# Design review: a nanobody against a Hyphomicrobiales glutathione S-transferase

The starting design is a 116-residue nanobody (VHH) that sits across helices and adjoining loops of a glutathione S-transferase from Hyphomicrobiales. All structures, and all gains, losses and ties described here, are computed rather than measured.

Target sequence: MYQAVGAPGSRLTRVLWMLEELGEPYEIVKAKQHSETMRRYNPSGKMPALVDGDFVLTDSAAICTYLSKKHAEKGFGPEPGLRGEAEMEAWMQFAQSELEAPLWNKLRHKFILPETYRADVSAATAHDFANEVKALEAKLGGRTYALGDRFSAADVILGHCGQWARGGKFAVESDEVNAYFERVLGRPALARAREREKETAAA

Starting nanobody: QVQLVESGGGLVQPGGRLRLSCAASGFTFDDALMQWYRQSPGTERELVAAIFLFGLFTDYGDSVKGRFTISRDNAKTTVYLEMNSLKPEDTATYYCSAGYGTRDYWGRGTQVTVSS

Numbering runs sequentially along each chain and follows no antibody scheme. The binder's CDR2 supplies most of the hydrophobic contact: F52 and F57 meet the target's F111, while F54 lies between the target's P8–G9 loop and the helix bearing R194 and K198. CDR3 runs along the target from R166 to A171. Salt bridges join the binder's D30, D31, D59, K65 and D104 to the target's K198, R194, R118, E115 and K169, respectively.

Every edit is to the binder, and each mutant is compared with its parent, the best design so far.

## L33A/L56G

The binder's L33, in CDR1, rests against target K110, and its L56, in CDR2, against target S10 and M47. Swapped into the parent, L33A/L56G is predicted to leave binding about the same, and neither edit is kept.

A33 only grazes target G167, and G56 makes no lasting contact. The binder's F54 also loses some packing, while its D31 gains a salt bridge to target R166 and a backbone hydrogen bond to target G167. These gains may offset the losses.

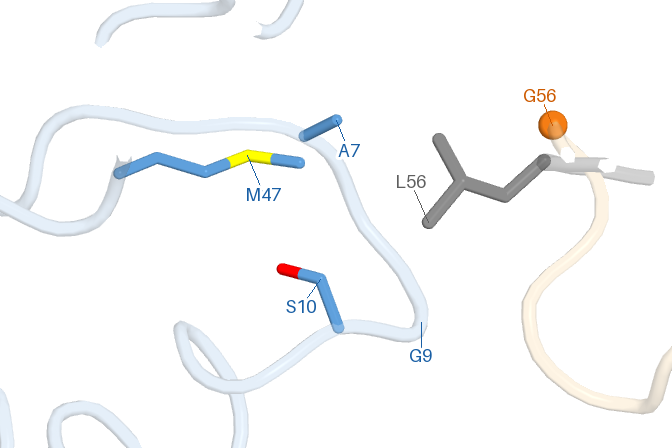
The L56G site beside target A7, G9, S10 and M47, with the old side chain gray, the new one orange and target residues blue. Dashes in these pictures mark polar contacts in a single prediction; the text follows the consensus of the predictions, so the two can differ.

## L53G/T102P

The binder's L53, in CDR2, contacts target W164, and its T102, in CDR3, contacts target A171. Following L53G/T102P, the complex shows improved predicted binding, and this mutant becomes the parent.

G53 gives up W164 and just brushes target P8 and G9, while the binder's L56 now reaches target A7. P102 keeps the A171 contact. Glycine may let CDR2 settle closer to the target, and proline may stiffen CDR3, but the two contributions cannot be separated.

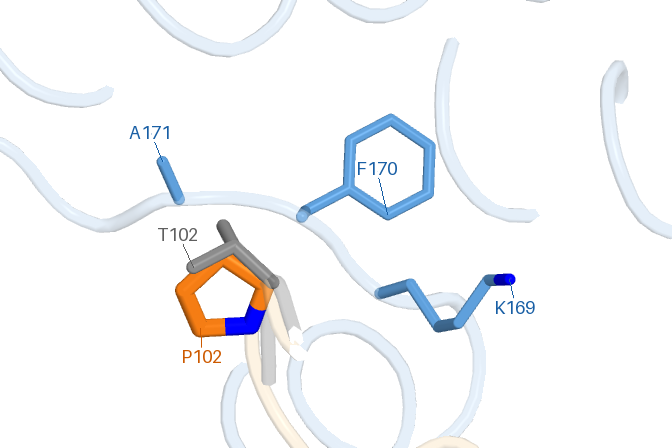
T102P with target K169, F170 and A171.

## G99A

The binder's G99, in CDR3, makes only glancing contact with target R166, G167 and K169. With G99A, the binder is predicted to grip the target better, and the edit is carried forward.

The new methyl group lies against target K169. In CDR1, D31 gains packing with target R166, and L33 with target G167. Alanine probably fills a small gap beside the lysine's hydrocarbon stem while making the loop less flexible.

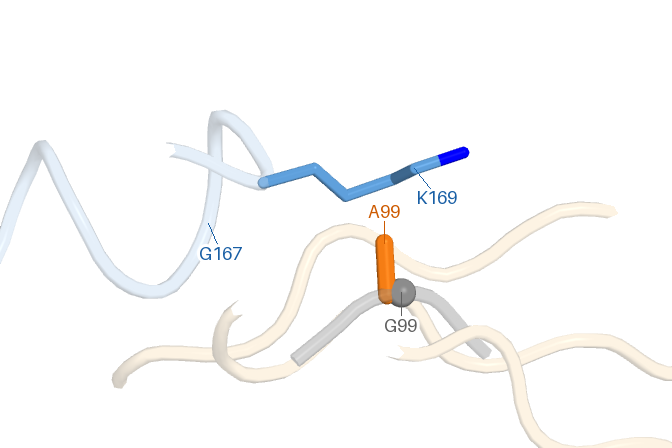
G99A with target G167 and K169.

## I51S

The binder's I51, in CDR2, only skims target F111. Introducing I51S has no appreciable effect on predicted binding, so the parent stands.

S51 has no persistent target contact, and the binder's L56 trades target M47 for G9. Position 51 seems to contribute little directly to the interface.

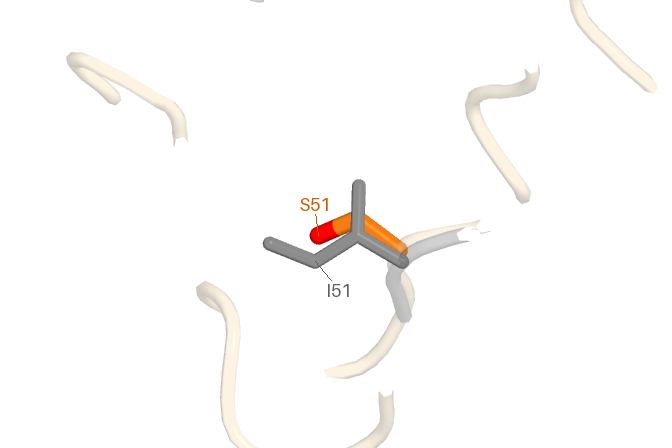
I51S, with no target residue close enough to be drawn.

## L56F

The binder's L56 lies against target A7, S10 and M47. After L56F, the modelled complex shows essentially unchanged binding, and the edit is not kept.

The ring retains those partners and adds target G9 and Q33. Since the wider contact brings no computed benefit, this part of the site appears to accommodate bulk without rewarding it.

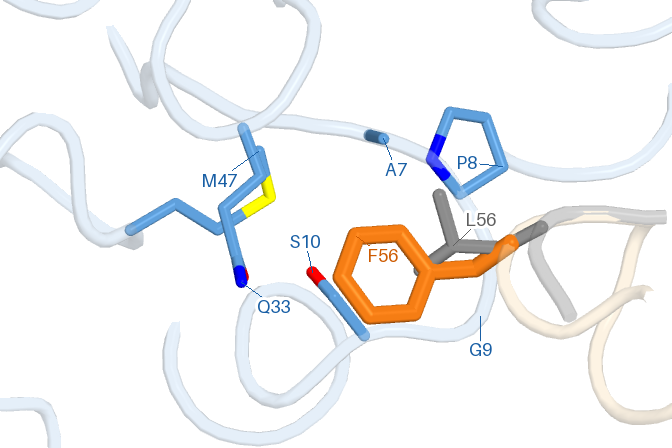
L56F with target A7, P8, G9, S10, Q33 and M47.

## D31N/A99D

The binder's D31 forms salt bridges with target R166 and R194, touches Q163 and makes a backbone hydrogen bond to G167. The binder's A99 sits against target K169. With D31N/A99D, the expected grip is far worse, and the parent is retained.

The mutant cannot be placed reliably on the target, so there are no new contacts to interpret. Asparagine removes the charge that paired with the arginines, and aspartate puts a charge where a methyl group fitted. Either could be responsible.

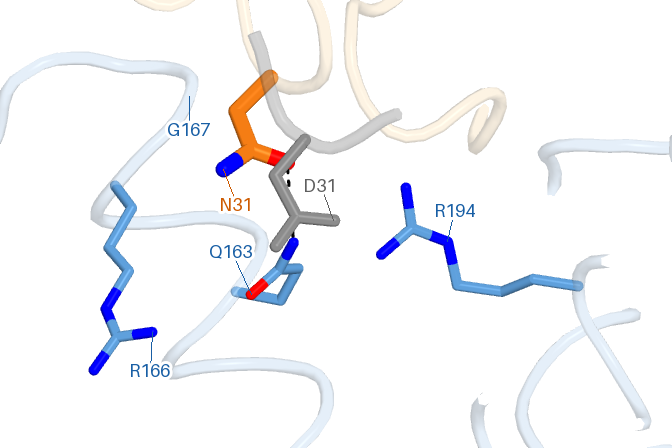
D31N with target Q163, R166, G167 and R194.

## L33Q/G101F

The binder's L33 now contacts target K110, F111 and G167, and its G101, in CDR3, makes a backbone hydrogen bond to target R166. Placed in the parent, L33Q/G101F impairs predicted binding and is set aside.

F101 keeps that bond and adds contact with target A171 and V172. However, the binder's Q33 retains only target F111, and its D31 loses hold of target R166 and G167. A polar side chain at 33 or a bulky one at 101 may shift how the loops sit.

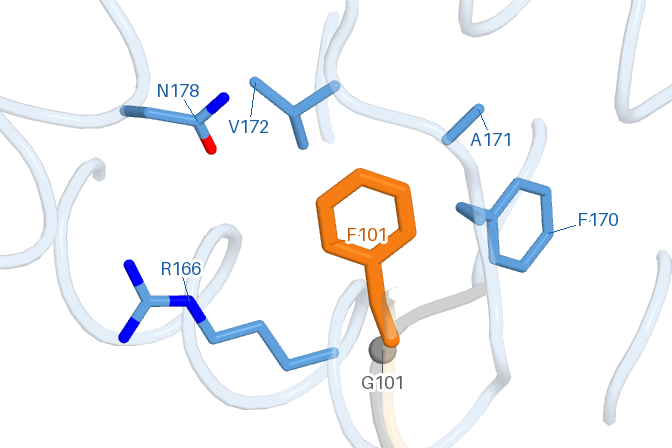
G101F with target R166, F170, A171, V172 and N178.

## G53I/T58P

In CDR2, the binder's G53 lightly touches target P8 and G9, and its T58 grazes target F111. Following G53I/T58P, the complex shows severely impaired predicted binding, and both edits are dropped.

No dependable binding arrangement emerges. Isoleucine may crowd the target loop, while proline, which lacks a backbone NH, may distort the strand carrying the binder's F57 and D59.

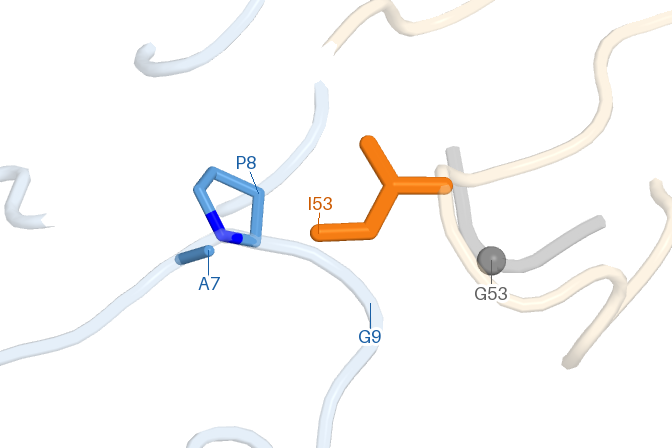
G53I with target A7, P8 and G9.

## D31E

The binder's D31 pairs with target R166 and R194 and also contacts Q163 and G167. With D31E, the binder is predicted to grip less well, so aspartate stays.

Glutamate keeps the Q163 contact, the R166 salt bridge and the G167 hydrogen bond, but loses the bridge to R194 and the packing against R166. The binder's L33 also slips off target G167. The charge is unchanged, so the extra methylene probably spoils the geometry.

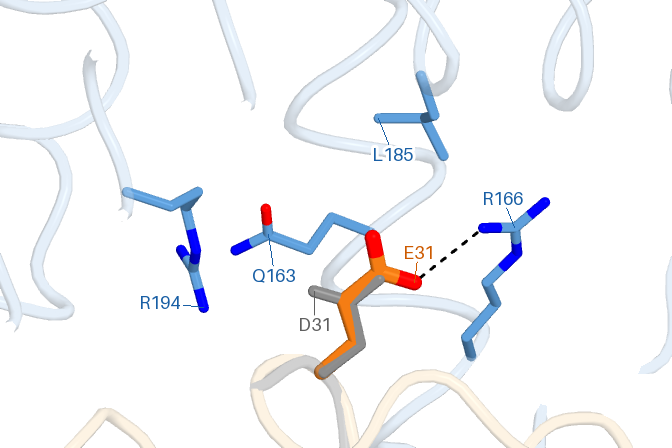
D31E with target Q163, R166, L185 and R194.

## G53V/L56F

The binder's G53 brushes target P8 and G9, and its L56 meets target A7, S10 and M47. Swapping in G53V/L56F weakens predicted binding, and the parent is unchanged.

V53 and F56 both contact target G9, while the binder's F54 loses it. F56 also keeps the leucine's partners. Because L56F alone was neutral in this same parent, valine is the likelier cause, perhaps by displacing F54 from the target loop.

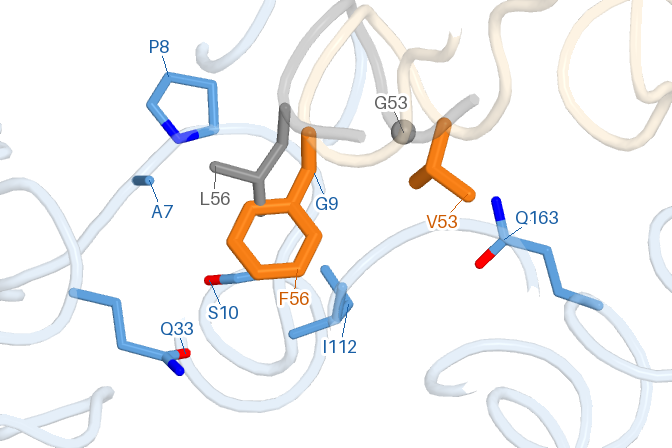
G53V/L56F with target A7, P8, G9, S10, Q33, I112 and Q163.

## D59P

The binder's D59, in CDR2, touches target F111 and forms a salt bridge with R118, though it also lies near the like-charged E115. After D59P, predicted binding falls sharply, and the edit is discarded.

The mutant has no trustworthy docked structure. Proline removes the salt bridge and constrains the backbone, and these costs presumably outweigh any relief from repulsion by target E115.

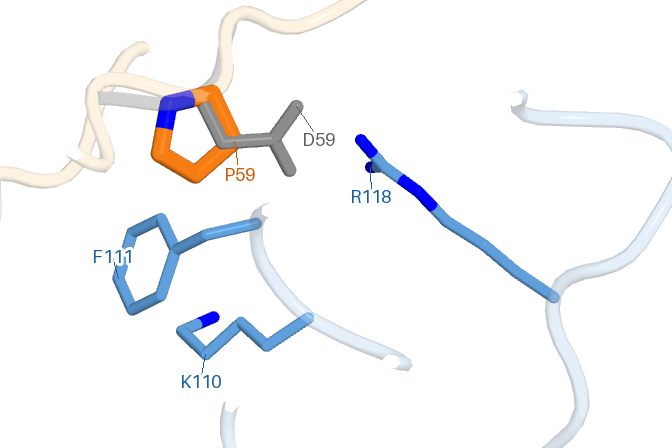
D59P laid onto the parent's pose, with target K110, F111 and R118.

## F57Y/Y100E

The binder's F57 lies against target W104, L107, F111 and I112, and its Y100, in CDR3, against target R166. With F57Y/Y100E, the computed grip is better, and this mutant becomes the parent.

Y57 keeps all those partners except W104, and E100 only grazes R166. The binder's D31 lets go of target R166 and G167. In exchange, its L33 gains a backbone hydrogen bond to target G167 and contact with K169, and its F52 reaches target G168.

The benefit may come from this closer seating along the target's G167–K169 stretch. Glutamate could suit the positively charged surroundings, but it forms no salt bridge, and neither edit can be credited alone.

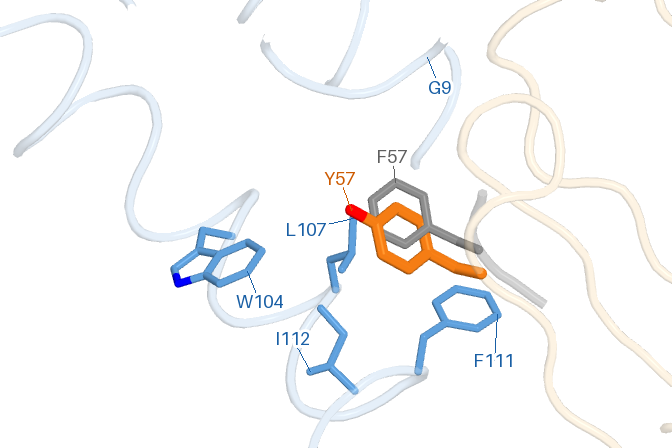
F57Y with target G9, W104, L107, F111 and I112.

## G53A/P102V

The binder's G53 skims target P8 and G9, and its P102 rests on target F170 and A171. Introduced into the parent, G53A/P102V greatly impairs predicted binding and is not kept.

V102 has no stable target contact, A53 just reaches target P8, and the binder's L56 loses target G9. Losing proline's packing and rigidity is a plausible cause, though even a methyl group at 53 may add to the cost.

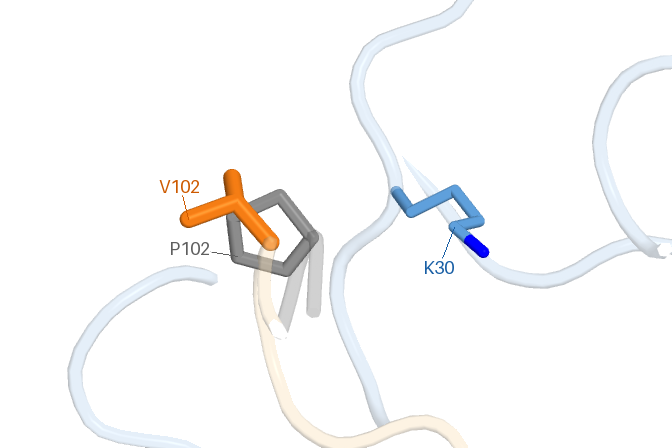
P102V, with the parent laid onto the mutant's pose and target K30 drawn.

## T28N/F52Y

The binder's T28, in CDR1, makes faint contact with target R166. Its F52 nestles among target L107, F111, W164, G167 and G168. Following T28N/F52Y, the complex shows poorer predicted binding, so the parent stands.

N28 remains peripheral, brushing target Q163. Y52 loses target G168, while the binder's L33 loses target K169 and its L56 loses target G9. The added hydroxyl may fit poorly in this largely nonpolar pocket, although F52Y is not tested alone.

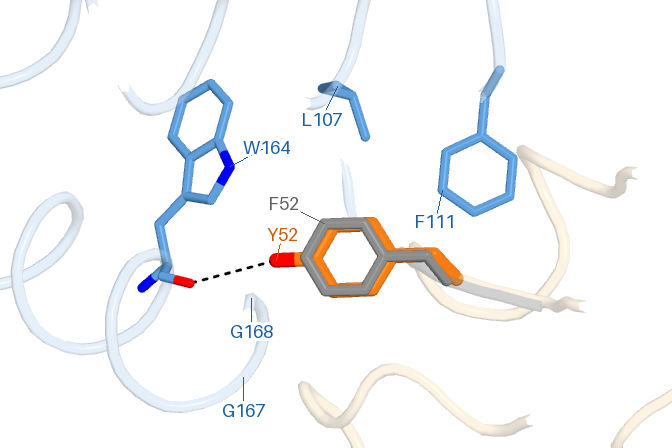
F52Y with target L107, F111, W164, G167 and G168.

## G53D/E100L

The binder's G53 lies just within reach of target P8 and G9, as its E100 does of target R166. With G53D/E100L, the binder is expected to grip far worse, and neither edit is kept.

Its position on the target becomes uncertain. Aspartate may be hard to accommodate against the uncharged target loop, and leucine removes a negative charge near R166. The light contacts of the parent residues do not explain so large a drop.

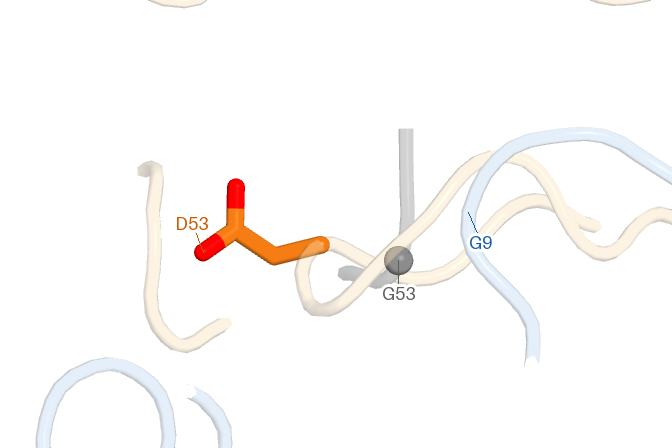
G53D with target G9.

## L56S/G101P

The binder's L56 contacts target A7, G9 and S10, and its G101 is hydrogen-bonded through the backbone to target R166. Swapped into the parent, L56S/G101P sharply reduces predicted binding and is dropped.

No reliable complex is obtained. Position 56 accepted glycine and phenylalanine in earlier parents, so suspicion falls on the proline, which could disrupt the backbone bond and the shape of CDR3. That remains an inference, since the edits came together.

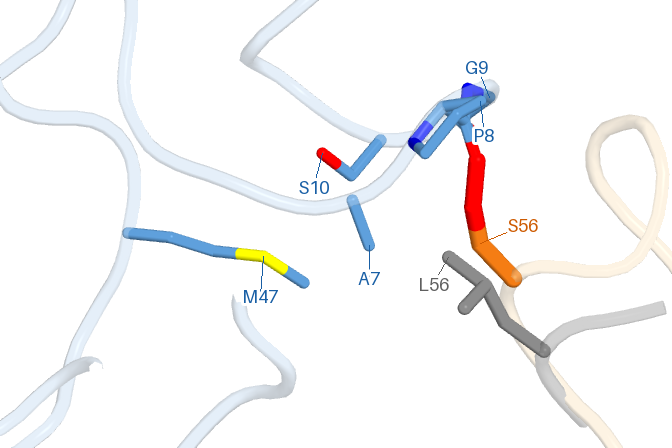
L56S with target A7, P8, G9, S10 and M47.

## The best design

The best design is the F57Y/Y100E mutant, which carries L53G/F57Y/G99A/Y100E/T102P relative to the start. It is predicted to bind far better than the starting nanobody, and its interface is modelled with confidence.

Final nanobody: QVQLVESGGGLVQPGGRLRLSCAASGFTFDDALMQWYRQSPGTERELVAAIFGFGLYTDYGDSVKGRFTISRDNAKTTVYLEMNSLKPEDTATYYCSAAEGPRDYWGRGTQVTVSS

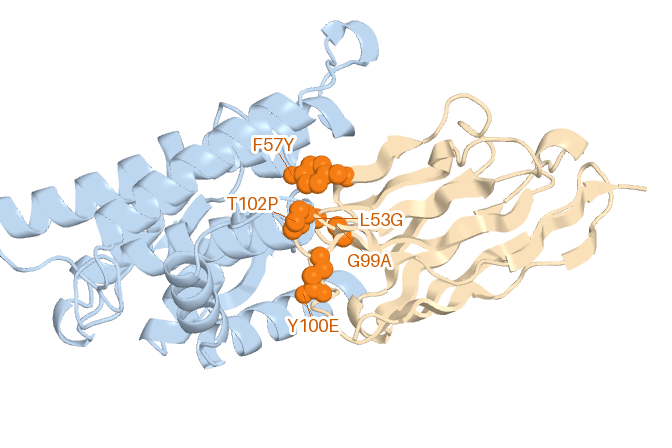
The whole final complex, with the target pale blue, the binder pale orange and the side chains that differ from the start as orange spheres.

## What this target wants

The predictions favor an aromatic core in CDR2. The binder's F52 fills the pocket around target L107, F111 and W164, and its Y57 covers target L107, F111 and I112. Its F54, never varied, spans from target P8 and G9 to the helix running from R194 to A201. Glycine is favored at binder position 53, since every mutant that replaced it fares worse, though always alongside another edit. Binder positions 51 and 56 look more permissive.

Along the target's R166–A171 stretch, the predictions favor compact side chains and backbone hydrogen bonds. In the binder, that means alanine at 99, proline at 102, and the bonds from G101 to target R166 and from L33 to target G167. Of the retained edits, only G99A shows a predicted gain on its own.

Around this core, the modelled interface relies on acidic binder residues facing target lysines and arginines: D30 with K198, D31 with R194, D59 with R118 and D104 with K169. The binder's K65 supplies the reverse pairing with target E115. At binder position 31, aspartate is favored over the longer glutamate.

The clearest edits to avoid are D31E and D59P, each predicted to hurt alone. Paired edits also argue for caution with proline at 58 or 101, a hydroxyl on the ring at 52, a charge at 99 and replacement of proline at 102. Extra contact area does not by itself improve the prediction, so the favored designs are those that preserve the seating of the aromatic core and the backbone bonds.